# Fitting a nanobody to a helical face of a Spiroplasma transposase

How does a protein grip a surface that is oily in some places and charged in others? Burying hydrocarbon is usually rewarding, but burying a charge costs it its water, and on neighboring helices the two can lie side by side. That is the problem posed by our target, a Tc1-like transposase DDE domain-containing protein from Spiroplasma.

Here is the target: MKDITNWEKNKTNNLKYIIAIDPAGVGQTGIIIYNVLQKKIINNITFHFNSEEEAINNIYLILNKFKNQTCSYLNKVIVIIEDYQLHKGLKITNPLSTPKFIGGLKVLCKYLFNLKYVLQSPVVKKNYLYKGNIKMTEHELDAWKHLQYFLTKGVDKNGTNKKQSTQKITN

And here is the starting binder, a nanobody of 117 residues: QLQLVESGGGLVQAGGSMRLSCAASGSANVVIDGWHRQAPGKQRELVAAIVGDLTSYDDSVKGRFTISRDNTKNTVYLQMNSLKVEDTAVYYCARLARDRGRYLVYWGQGTQVTVSS

Predicted structure:
């Protein structure tokens, strides 16, 4: 199908790197860094954070190091972030460190780095199985599943494009 | 409302020193303080940052520049030594702060640093 192929190429057209994040404000955060042209995972990282502030600090340092190593081409990078709020109608009665961390990531990306990001619902992960040889934690695997969803843009198993309401791309 | 005001820029000879100041007006829980610079025709780049208890430097300034903070004056400094012509840029301070569960970024207006040969 030409439309499926063109849609996938357009989605990643002009991208050099994709950074996928499975965030936890307290707990384990998984990160995958992917080289689009080489079609290769170049880093898989798990951090334990004791607070959302510590998490923000470490992501800031990672983004700076990445910028230095890639000659500052951040306009050819997109960050994929697992979103916290999954379903309309669910009540979130208590603040959690993970929603605060996600809020900080959005601010870092948009206002400090001028970096594109997309929020993806956790439900997109259920259709992906890792069969590669890179040893990953479960948190890195979760980030990898978000990467796979982004790369395929929710094309179902029959090759039919589906409209996805769970993905937002922001500049 | 928090405001950041840079000062201390100007003209300096290569090999010289200069200290930039970034005074913050207002209060917030500081997460990151940083100095960025933008040379003509180039993208704005991070120069130095205070991130929690750690400092971070761009490789081009490591060993020559020092970032510091005086919490009693709510002021962030950039001490620049052994200045080179390629350090010529507009220098901006930036702050990532947390206020009542929200993260906010503040930028100063910038101060020109010109290093003459």
């Amino acid at each position: 199908m030409k439309d499926i192929t063109n849609w996938e190429k357009n989605k990643t057209n002009n991208l050099k790197y994709i950074i996928a994040i499975d965030p936890a404000g307290v707990g384990q955060t998984g990160i995958i860094i992917y080289n689009v042209l080489q079609k290769k995972i170049i880093n898989n990282i798990t951090f334990h954070f004791n607070s959302e502030e510590e998490a923000i600090n470490n992501i800031y340092l990672i983004l700076n190091k990445f910028k230095n190593q890639t000659c500052s081409y951040l306009n050819k990078v997109i960050v994929i972030i697992e979103d916290y709020q999954l379903h309309k109608g669910l009540k979130i009665t208590n603040p959690l460190s993970t929603p605060k961390f996600i809020g900080g990531l959005k601010v870092l990306c948009k206002y400090l780095f001028n970096l594109k990001y997309v929020l993806q619902s956790p439900v997109v992960k259920k259709n992906y199985l890792y069969k590669g040889n890179i040893k990953m934690t479960e948190h890195e695997l979760d980030a990898w599943k978000h990467l796979q969803y982004f790369l395929t843009k929710g094309v179902d198993k029959n090759g039919t494009n589906k409209k996805q309401s769970t993905q937002k791309i922001t500049n | 409302q928090l405001q950041l005001v840079e000062s201390g820029g100007g003209l300096v000879q290569a090999g010289g020193s200069m200290r930039l100041s970034c005074a913050a007006s207002g209060s917030a829980n500081v997460v990151i303080d940083g100095w960025h610079r933008q040379a003509p025709g180039k993208q704005r780049e991070l120069v130095a940052a205070i991130v929690g208890d750690l400092t971070s430097y761009d490789d081009s300034v490591k060993g020559r520049f020092t970032i510091s903070r005086d919490n009693t004056k709510n002021t962030v400094y950039l001490q620049m030594n052994s200045l080179k012509v390629e350090d010529t840029a507009v220098y901006y301070c930036a702050r990532l702060a947390r206020d009542r569960g929200r993260y906010l970024v503040y930028w100063g207006q910038g101060t020109q640093v010109t290093v003459s040969s």

Numbering runs sequentially along each chain, without an antibody scheme, and each variant makes one replacement in the running best. The structures and outcomes I describe are all computed predictions, plausible but untested by experiment.

## Ser56Gly

It seems that Ser56Gly, placed in the starting design, is unfavorable to predicted binding. This CDR2 serine only grazes the target's Leu61, yet with glycine the binder has no reliably modelled placement. So light a contact hardly explains the loss, though glycine may loosen the backbone. We keep serine.

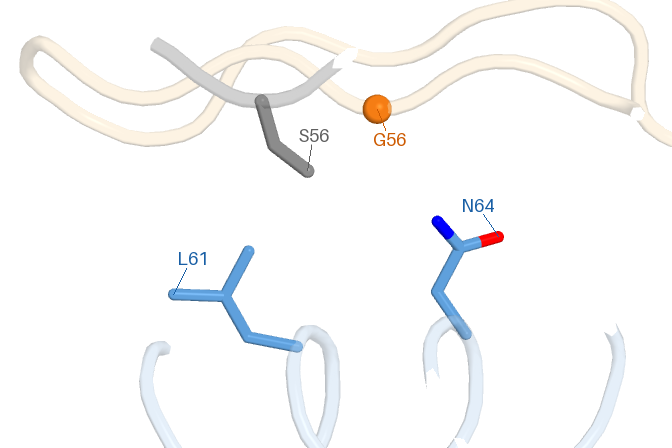
Ser56Gly, with the old side chain in gray, the new residue in orange and the target's Leu61 and Asn64 in blue. Dashes in these pictures mark polar contacts in a single prediction; only those that persist from model to model count as bonds in the text.

## Thr55Leu

The predicted outcome of Thr55Leu for engagement of the target is an improvement. Neither threonine nor leucine makes lasting contact with the target from this CDR2 position, so the contacts offer no explanation. Perhaps the effect lies within the loop itself. Leucine enters the running best.

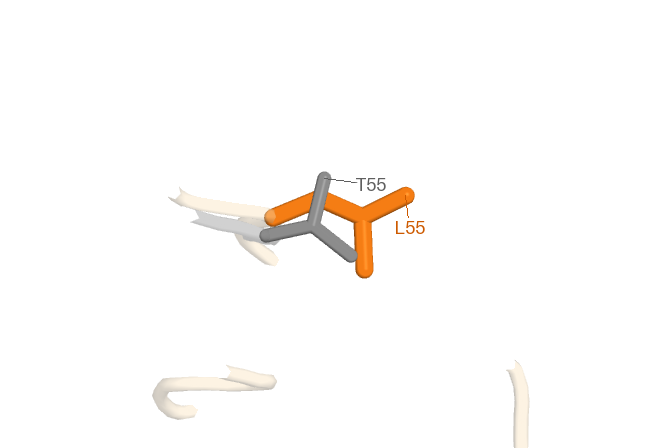
Thr55Leu, with no target residue near enough to draw.

## Tyr103Trp

Here Tyr103Trp raises predicted binding by a large margin. In CDR3, the tyrosine rests against the target's Ile56, Gly104 and Val107. Tryptophan keeps those partners, extends to the target's Glu52, Glu53 and Gly103, and hydrogen-bonds to the backbone of its Lys100. Meanwhile, binder Arg98 gains contact with target Glu53, and binder Val105 loses target Leu112.

Glycines leave a helix's backbone exposed, and I suspect the broad indole suits that shallow patch while also supplying a well-placed NH donor. We carry tryptophan forward.

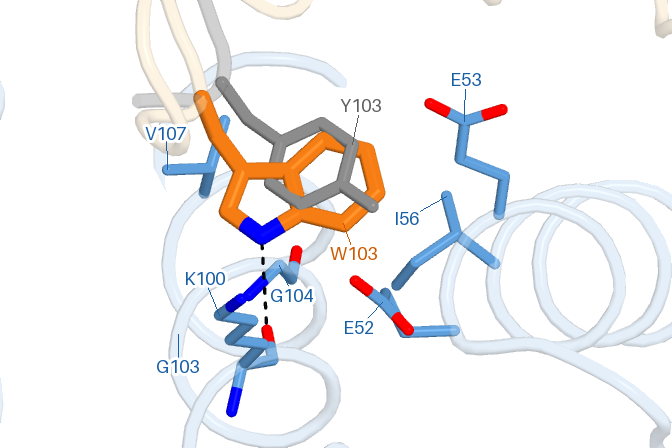
Tyr103Trp among the target's Glu52, Glu53, Ile56, Lys100, Gly103, Gly104 and Val107.

## Val105Ser

If Val105Ser is introduced into the binder, binding is expected to weaken sharply. Serine still meets the target's Tyr111, as this CDR3 valine does, but a small hydroxyl-bearing side chain is probably a poor cover for an aromatic surface. Farther off, binder Asp59 loses its hydrogen bond to target Asn68, and binder Arg98 loses a salt bridge to target Glu53. Valine stays.

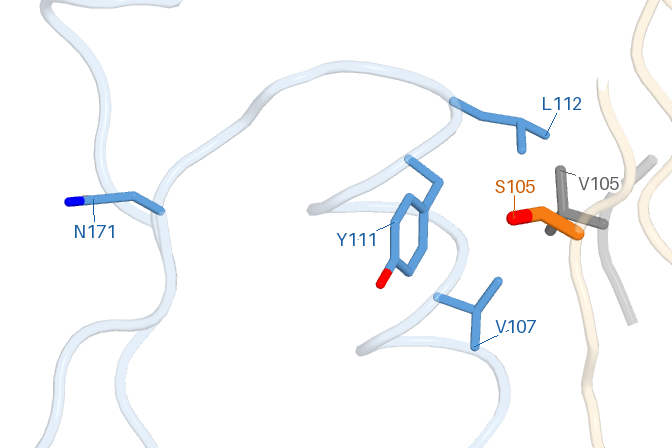
Val105Ser with the target's Val107, Tyr111, Leu112 and Asn171.

## Val51Pro

My reading of the prediction is that Val51Pro strengthens binding. Valine and proline both lie against the target's Asn57, Tyr60 and Leu61, so the differences are around this CDR2 position. The backbone of binder Gly52 gains a hydrogen bond to target Asn57, binder Leu54 reaches target Leu61, and binder Leu46 trades target Asn64 for Lys67.

Proline restricts the backbone and may hold the loop in a shape that fits the helix. It joins the running best.

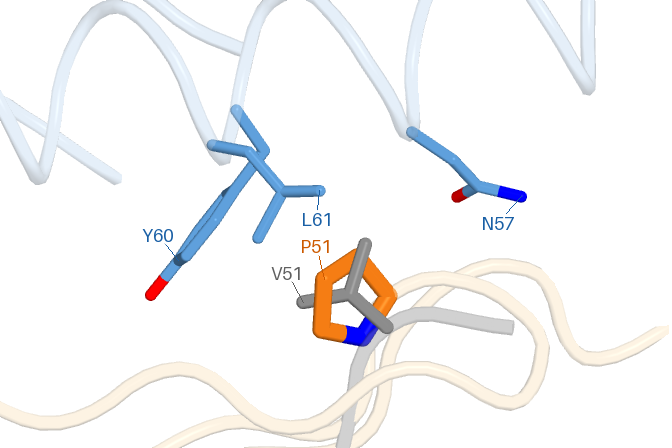
Val51Pro beside the target's Asn57, Tyr60 and Leu61.

## Tyr57Phe

The computed affinity conferred by Tyr57Phe roughly equals that of the running best. This CDR2 residue hydrogen-bonds to the target's Asn64 and Asn68 through its backbone, and phenylalanine does the same. The hydroxyl therefore looks dispensable, but removing it gains nothing, and tyrosine remains.

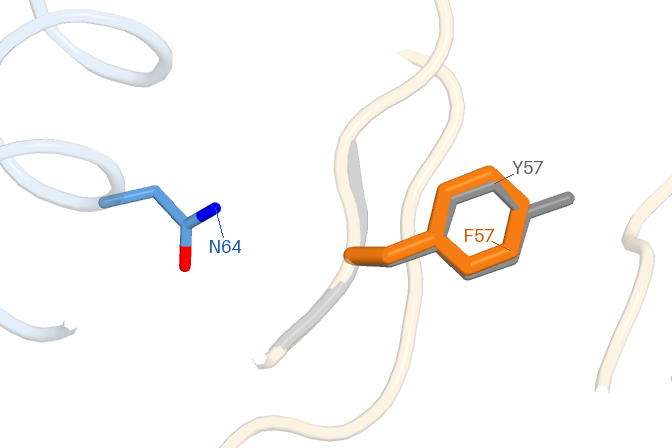
Tyr57Phe near the target's Asn64.

## Val31Lys

It seems that Val31Lys, placed in the running best, is strongly unfavorable to modelled binding. This CDR1 valine leans on the target's Glu53, and lysine keeps that contact while adding a salt bridge. However, binder Trp103 loses target Glu52 and Glu53. New framework contacts, from binder Leu46 to target Asn64 and binder Trp107 to target Leu112, evidently do not compensate.

The long side chain may disturb the tryptophan's seat, and an exposed salt bridge often earns little. We keep valine.

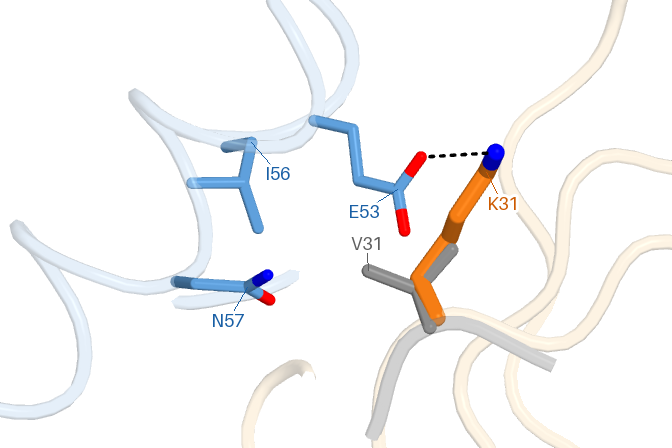
Val31Lys with the target's Glu53, Ile56 and Asn57.

## Asp58Arg

For engagement of the target, the predicted outcome of Asp58Arg is a large loss. The CDR2 aspartate forms a salt bridge with target Lys67, whereas arginine merely brushes target Asn68. The backbone bond from binder Tyr57 to target Asn64 also goes, as do contacts from binder Ser56 to target Tyr60 and binder Val31 to target Glu53. Reversing the charge likely turns attraction into repulsion, and aspartate is retained.

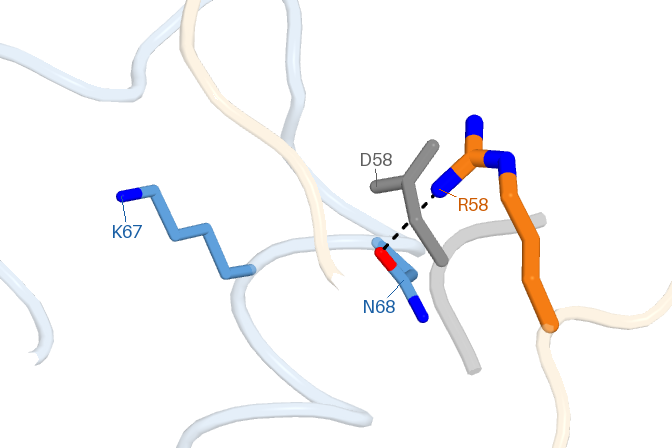
Asp58Arg near the target's Lys67 and Asn68.

## Val31Trp

Here Val31Trp greatly lowers computed binding. Tryptophan still touches target Glu53, but binder Gly52 loses its bond to target Asn57, and binder Trp103 loses target Glu52. Elsewhere, the binder's Leu96 and Val105 gain target Val107, and its Leu46 exchanges packing against target Lys67 for a backbone hydrogen bond. As with lysine, I infer that extra bulk displaces useful neighbors. Valine stays.

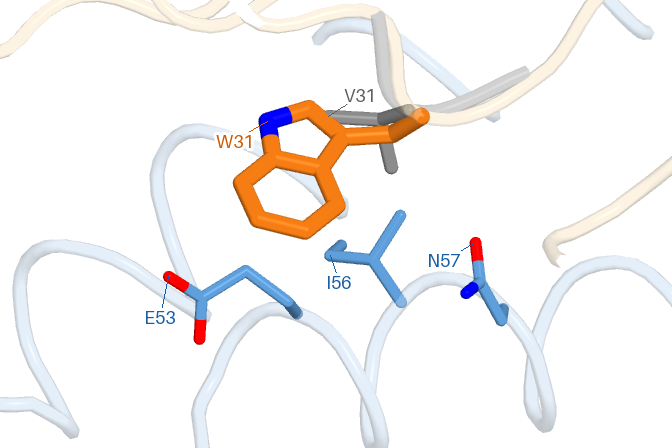
Val31Trp with the target's Glu53, Ile56 and Asn57.

## Tyr57Asn

If we introduce Tyr57Asn, binding is predicted to become much weaker. The backbone bond to target Asn68 survives, but the one to target Asn64 is lost, and binder Pro51 parts from target Tyr60 and Leu61. Binder Leu46 again switches to a backbone bond with target Lys67.

Why should a side chain matter when the backbone does the bonding? Since phenylalanine is tolerated, the ring probably braces this stretch of the binder. We keep tyrosine.

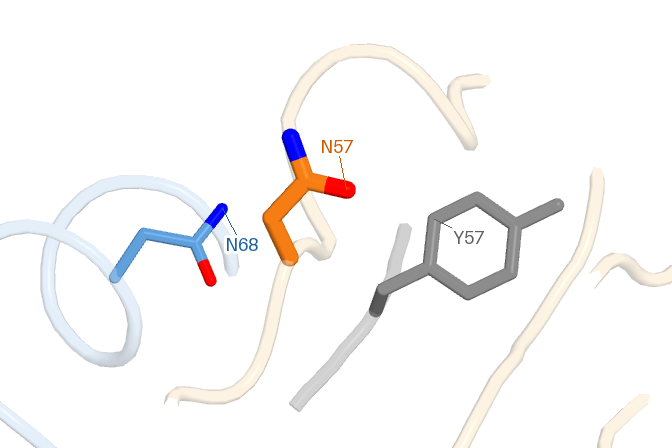
Tyr57Asn near the target's Asn68, with the old binder laid onto the new pose.

## Leu54Asp

My expectation from the model is that Leu54Asp leaves binding essentially unchanged. Either side chain contacts the target's Leu61 from CDR2. Tolerance of such a different residue suggests a partly exposed position, where a carboxylate can stay hydrated. The running best keeps leucine.

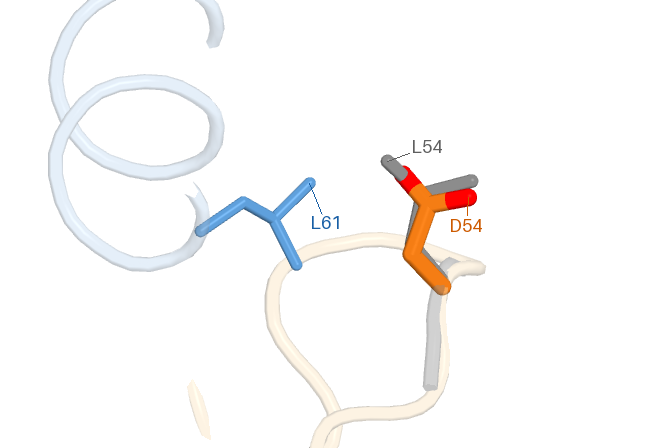
Leu54Asp beside the target's Leu61.

## Tyr57Arg

The predicted affinity conferred by Tyr57Arg trails that of the running best by a long way. Tyrosine comes with backbone bonds to the target's Asn64 and Asn68, but arginine yields no trustworthy arrangement of the complex, so I cannot trace individual contacts. The result fits the idea that an aromatic ring gives support that a long, flexible cation cannot. Tyrosine stays.

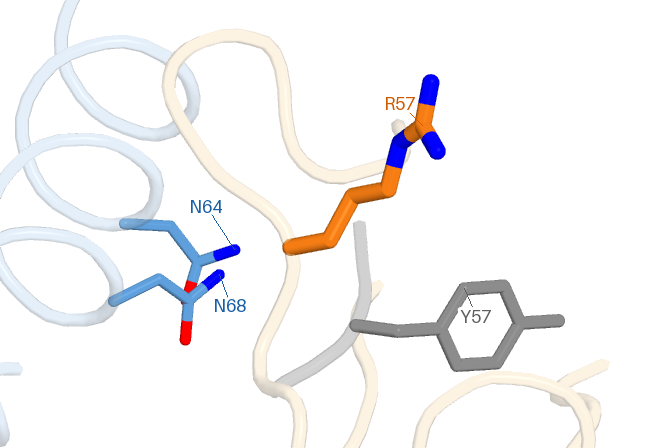
Tyr57Arg laid onto the earlier design's pose, with the target's Asn64 and Asn68.

## Trp103Gly

Placed in the running best, Trp103Gly seems highly unfavorable to predicted binding. The indole's broad footprint disappears, along with its bond to the backbone of target Lys100, leaving only a faint touch on target Val107. Binder Val31 shifts from target Glu53 to Ile56, and binder Val105 picks up target Val107, while the binder's Leu46 and Ser56 lose target Lys67 and Tyr60, respectively. Such widespread changes suggest that tryptophan anchors the interface, and we retain it.

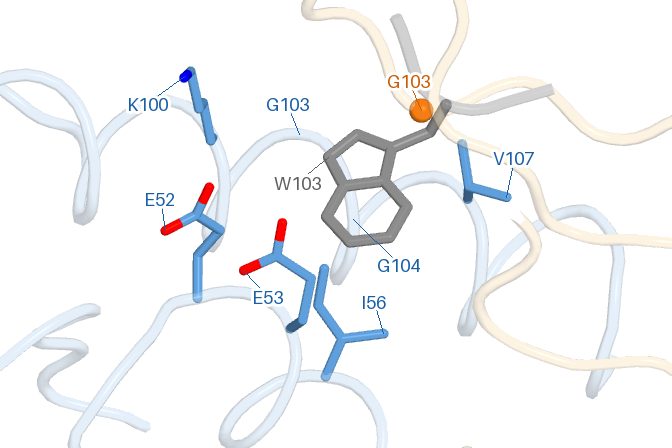
The binder's Trp103Gly among the target's Glu52, Glu53, Ile56, Lys100, Gly103, Gly104 and Val107.

## Ala49Lys

The modelled outcome of Ala49Lys is a large loss of engagement. This CDR2 alanine sets its methyl group against the target's Tyr60, and with lysine the binder cannot be placed with any confidence. There is probably no room for a long, charged side chain, though this variant cannot separate size from charge. Alanine remains.

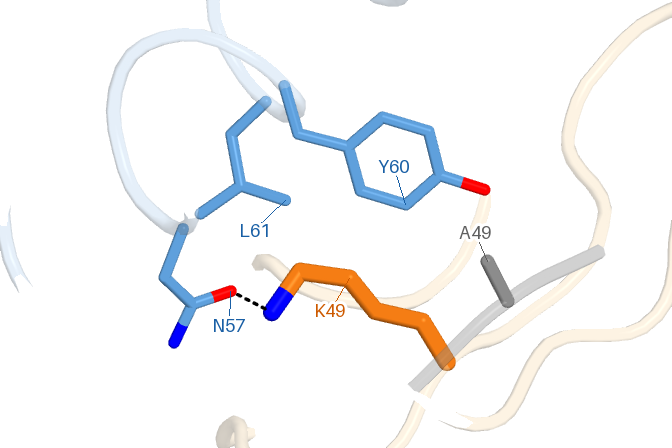
Ala49Lys with the target's Asn57, Tyr60 and Leu61.

## Val31Ala

Here Val31Ala lowers predicted binding. Where valine sits against target Glu53, alanine only skims that residue and target Asn57. Binder Trp103 loses target Gly103 and Val107, although the binder's Val105 and Trp107 gain target Val107 and Leu112, respectively. Taken with lysine and tryptophan, this suggests a space of intermediate size, where underfilling costs less than overfilling. We keep valine.

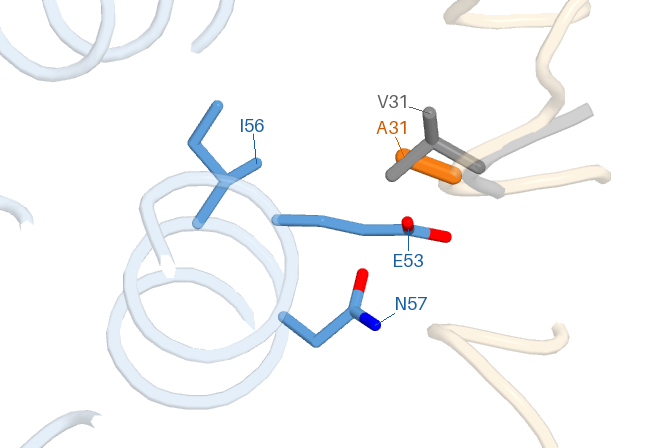
Val31Ala with the target's Glu53, Ile56 and Asn57.

## Val105Leu

If Val105Leu is introduced, binding is expected to stay about the same. In the running best, valine now contacts the target's Tyr111 and Leu112. Leucine adds target Val107, and binder Trp107 gains target Leu112. In exchange, the binder's Trp103, Leu96 and Leu46 lose target Val107, Leu112 and Lys67, respectively. The changes appear to cancel, and comparison with serine suggests that nonpolar character matters more than exact shape. Valine stays.

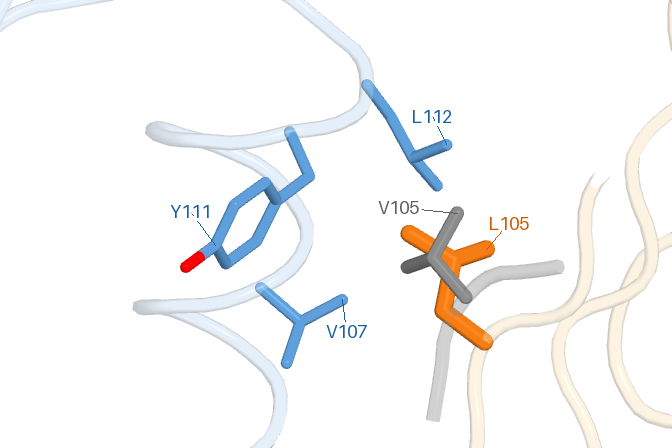
Val105Leu beside the target's Val107, Tyr111 and Leu112.

## The replacements taken together

The best design overall carries Val51Pro/Thr55Leu/Tyr103Trp. It is predicted to bind far better than the start, and its interface is modelled with confidence.

Here is its sequence: QLQLVESGGGLVQAGGSMRLSCAASGSANVVIDGWHRQAPGKQRELVAAIPGDLLSYDDSVKGRFTISRDNTKNTVYLQMNSLKVEDTAVYYCARLARDRGRWLVYWGQGTQVTVSS

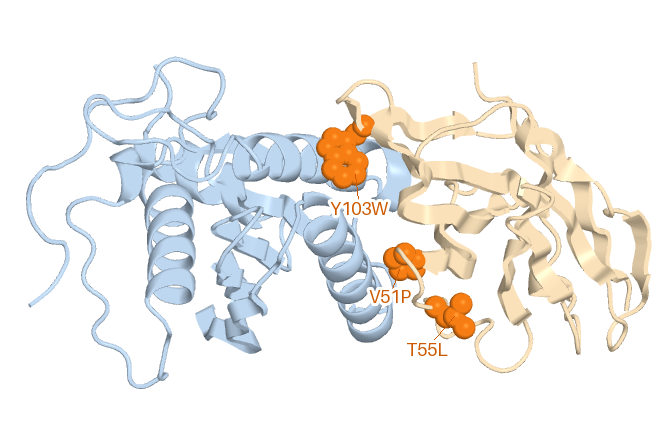
The whole final complex, with the target in pale blue, the binder in pale orange and the side chains of Val51Pro/Thr55Leu/Tyr103Trp as orange spheres.

So what does this target want from a binder? In CDR3, the predictions favor tryptophan at position 103, spread over the target's Ile56, Gly103, Gly104 and Val107 and bonded to the backbone of its Lys100. At binder position 105, they favor valine or leucine against target Tyr111 and Leu112. In CDR1, a medium-sized valine at 31 suits the space beside target Glu53.

Along the target helix from Asn57 to Asn68, they favor a well-supported CDR2: a small alanine at 49, proline at 51, serine at 56, an aromatic ring at 57 behind the backbone hydrogen bonds, and aspartate at 58 facing target Lys67. In the final model, that serine touches target Tyr60 and hydrogen-bonds to target Asn64. Leucine at binder position 55 helps without a steady contact, while 54 accepts leucine or aspartate.

The predictions argue against giving the binder glycine at 56 or 103, serine at 105, lysine at 49, a positive charge at 58 or a nonaromatic residue at 57. They also discourage growing or shrinking its residue 31, even when the change offers a new salt bridge.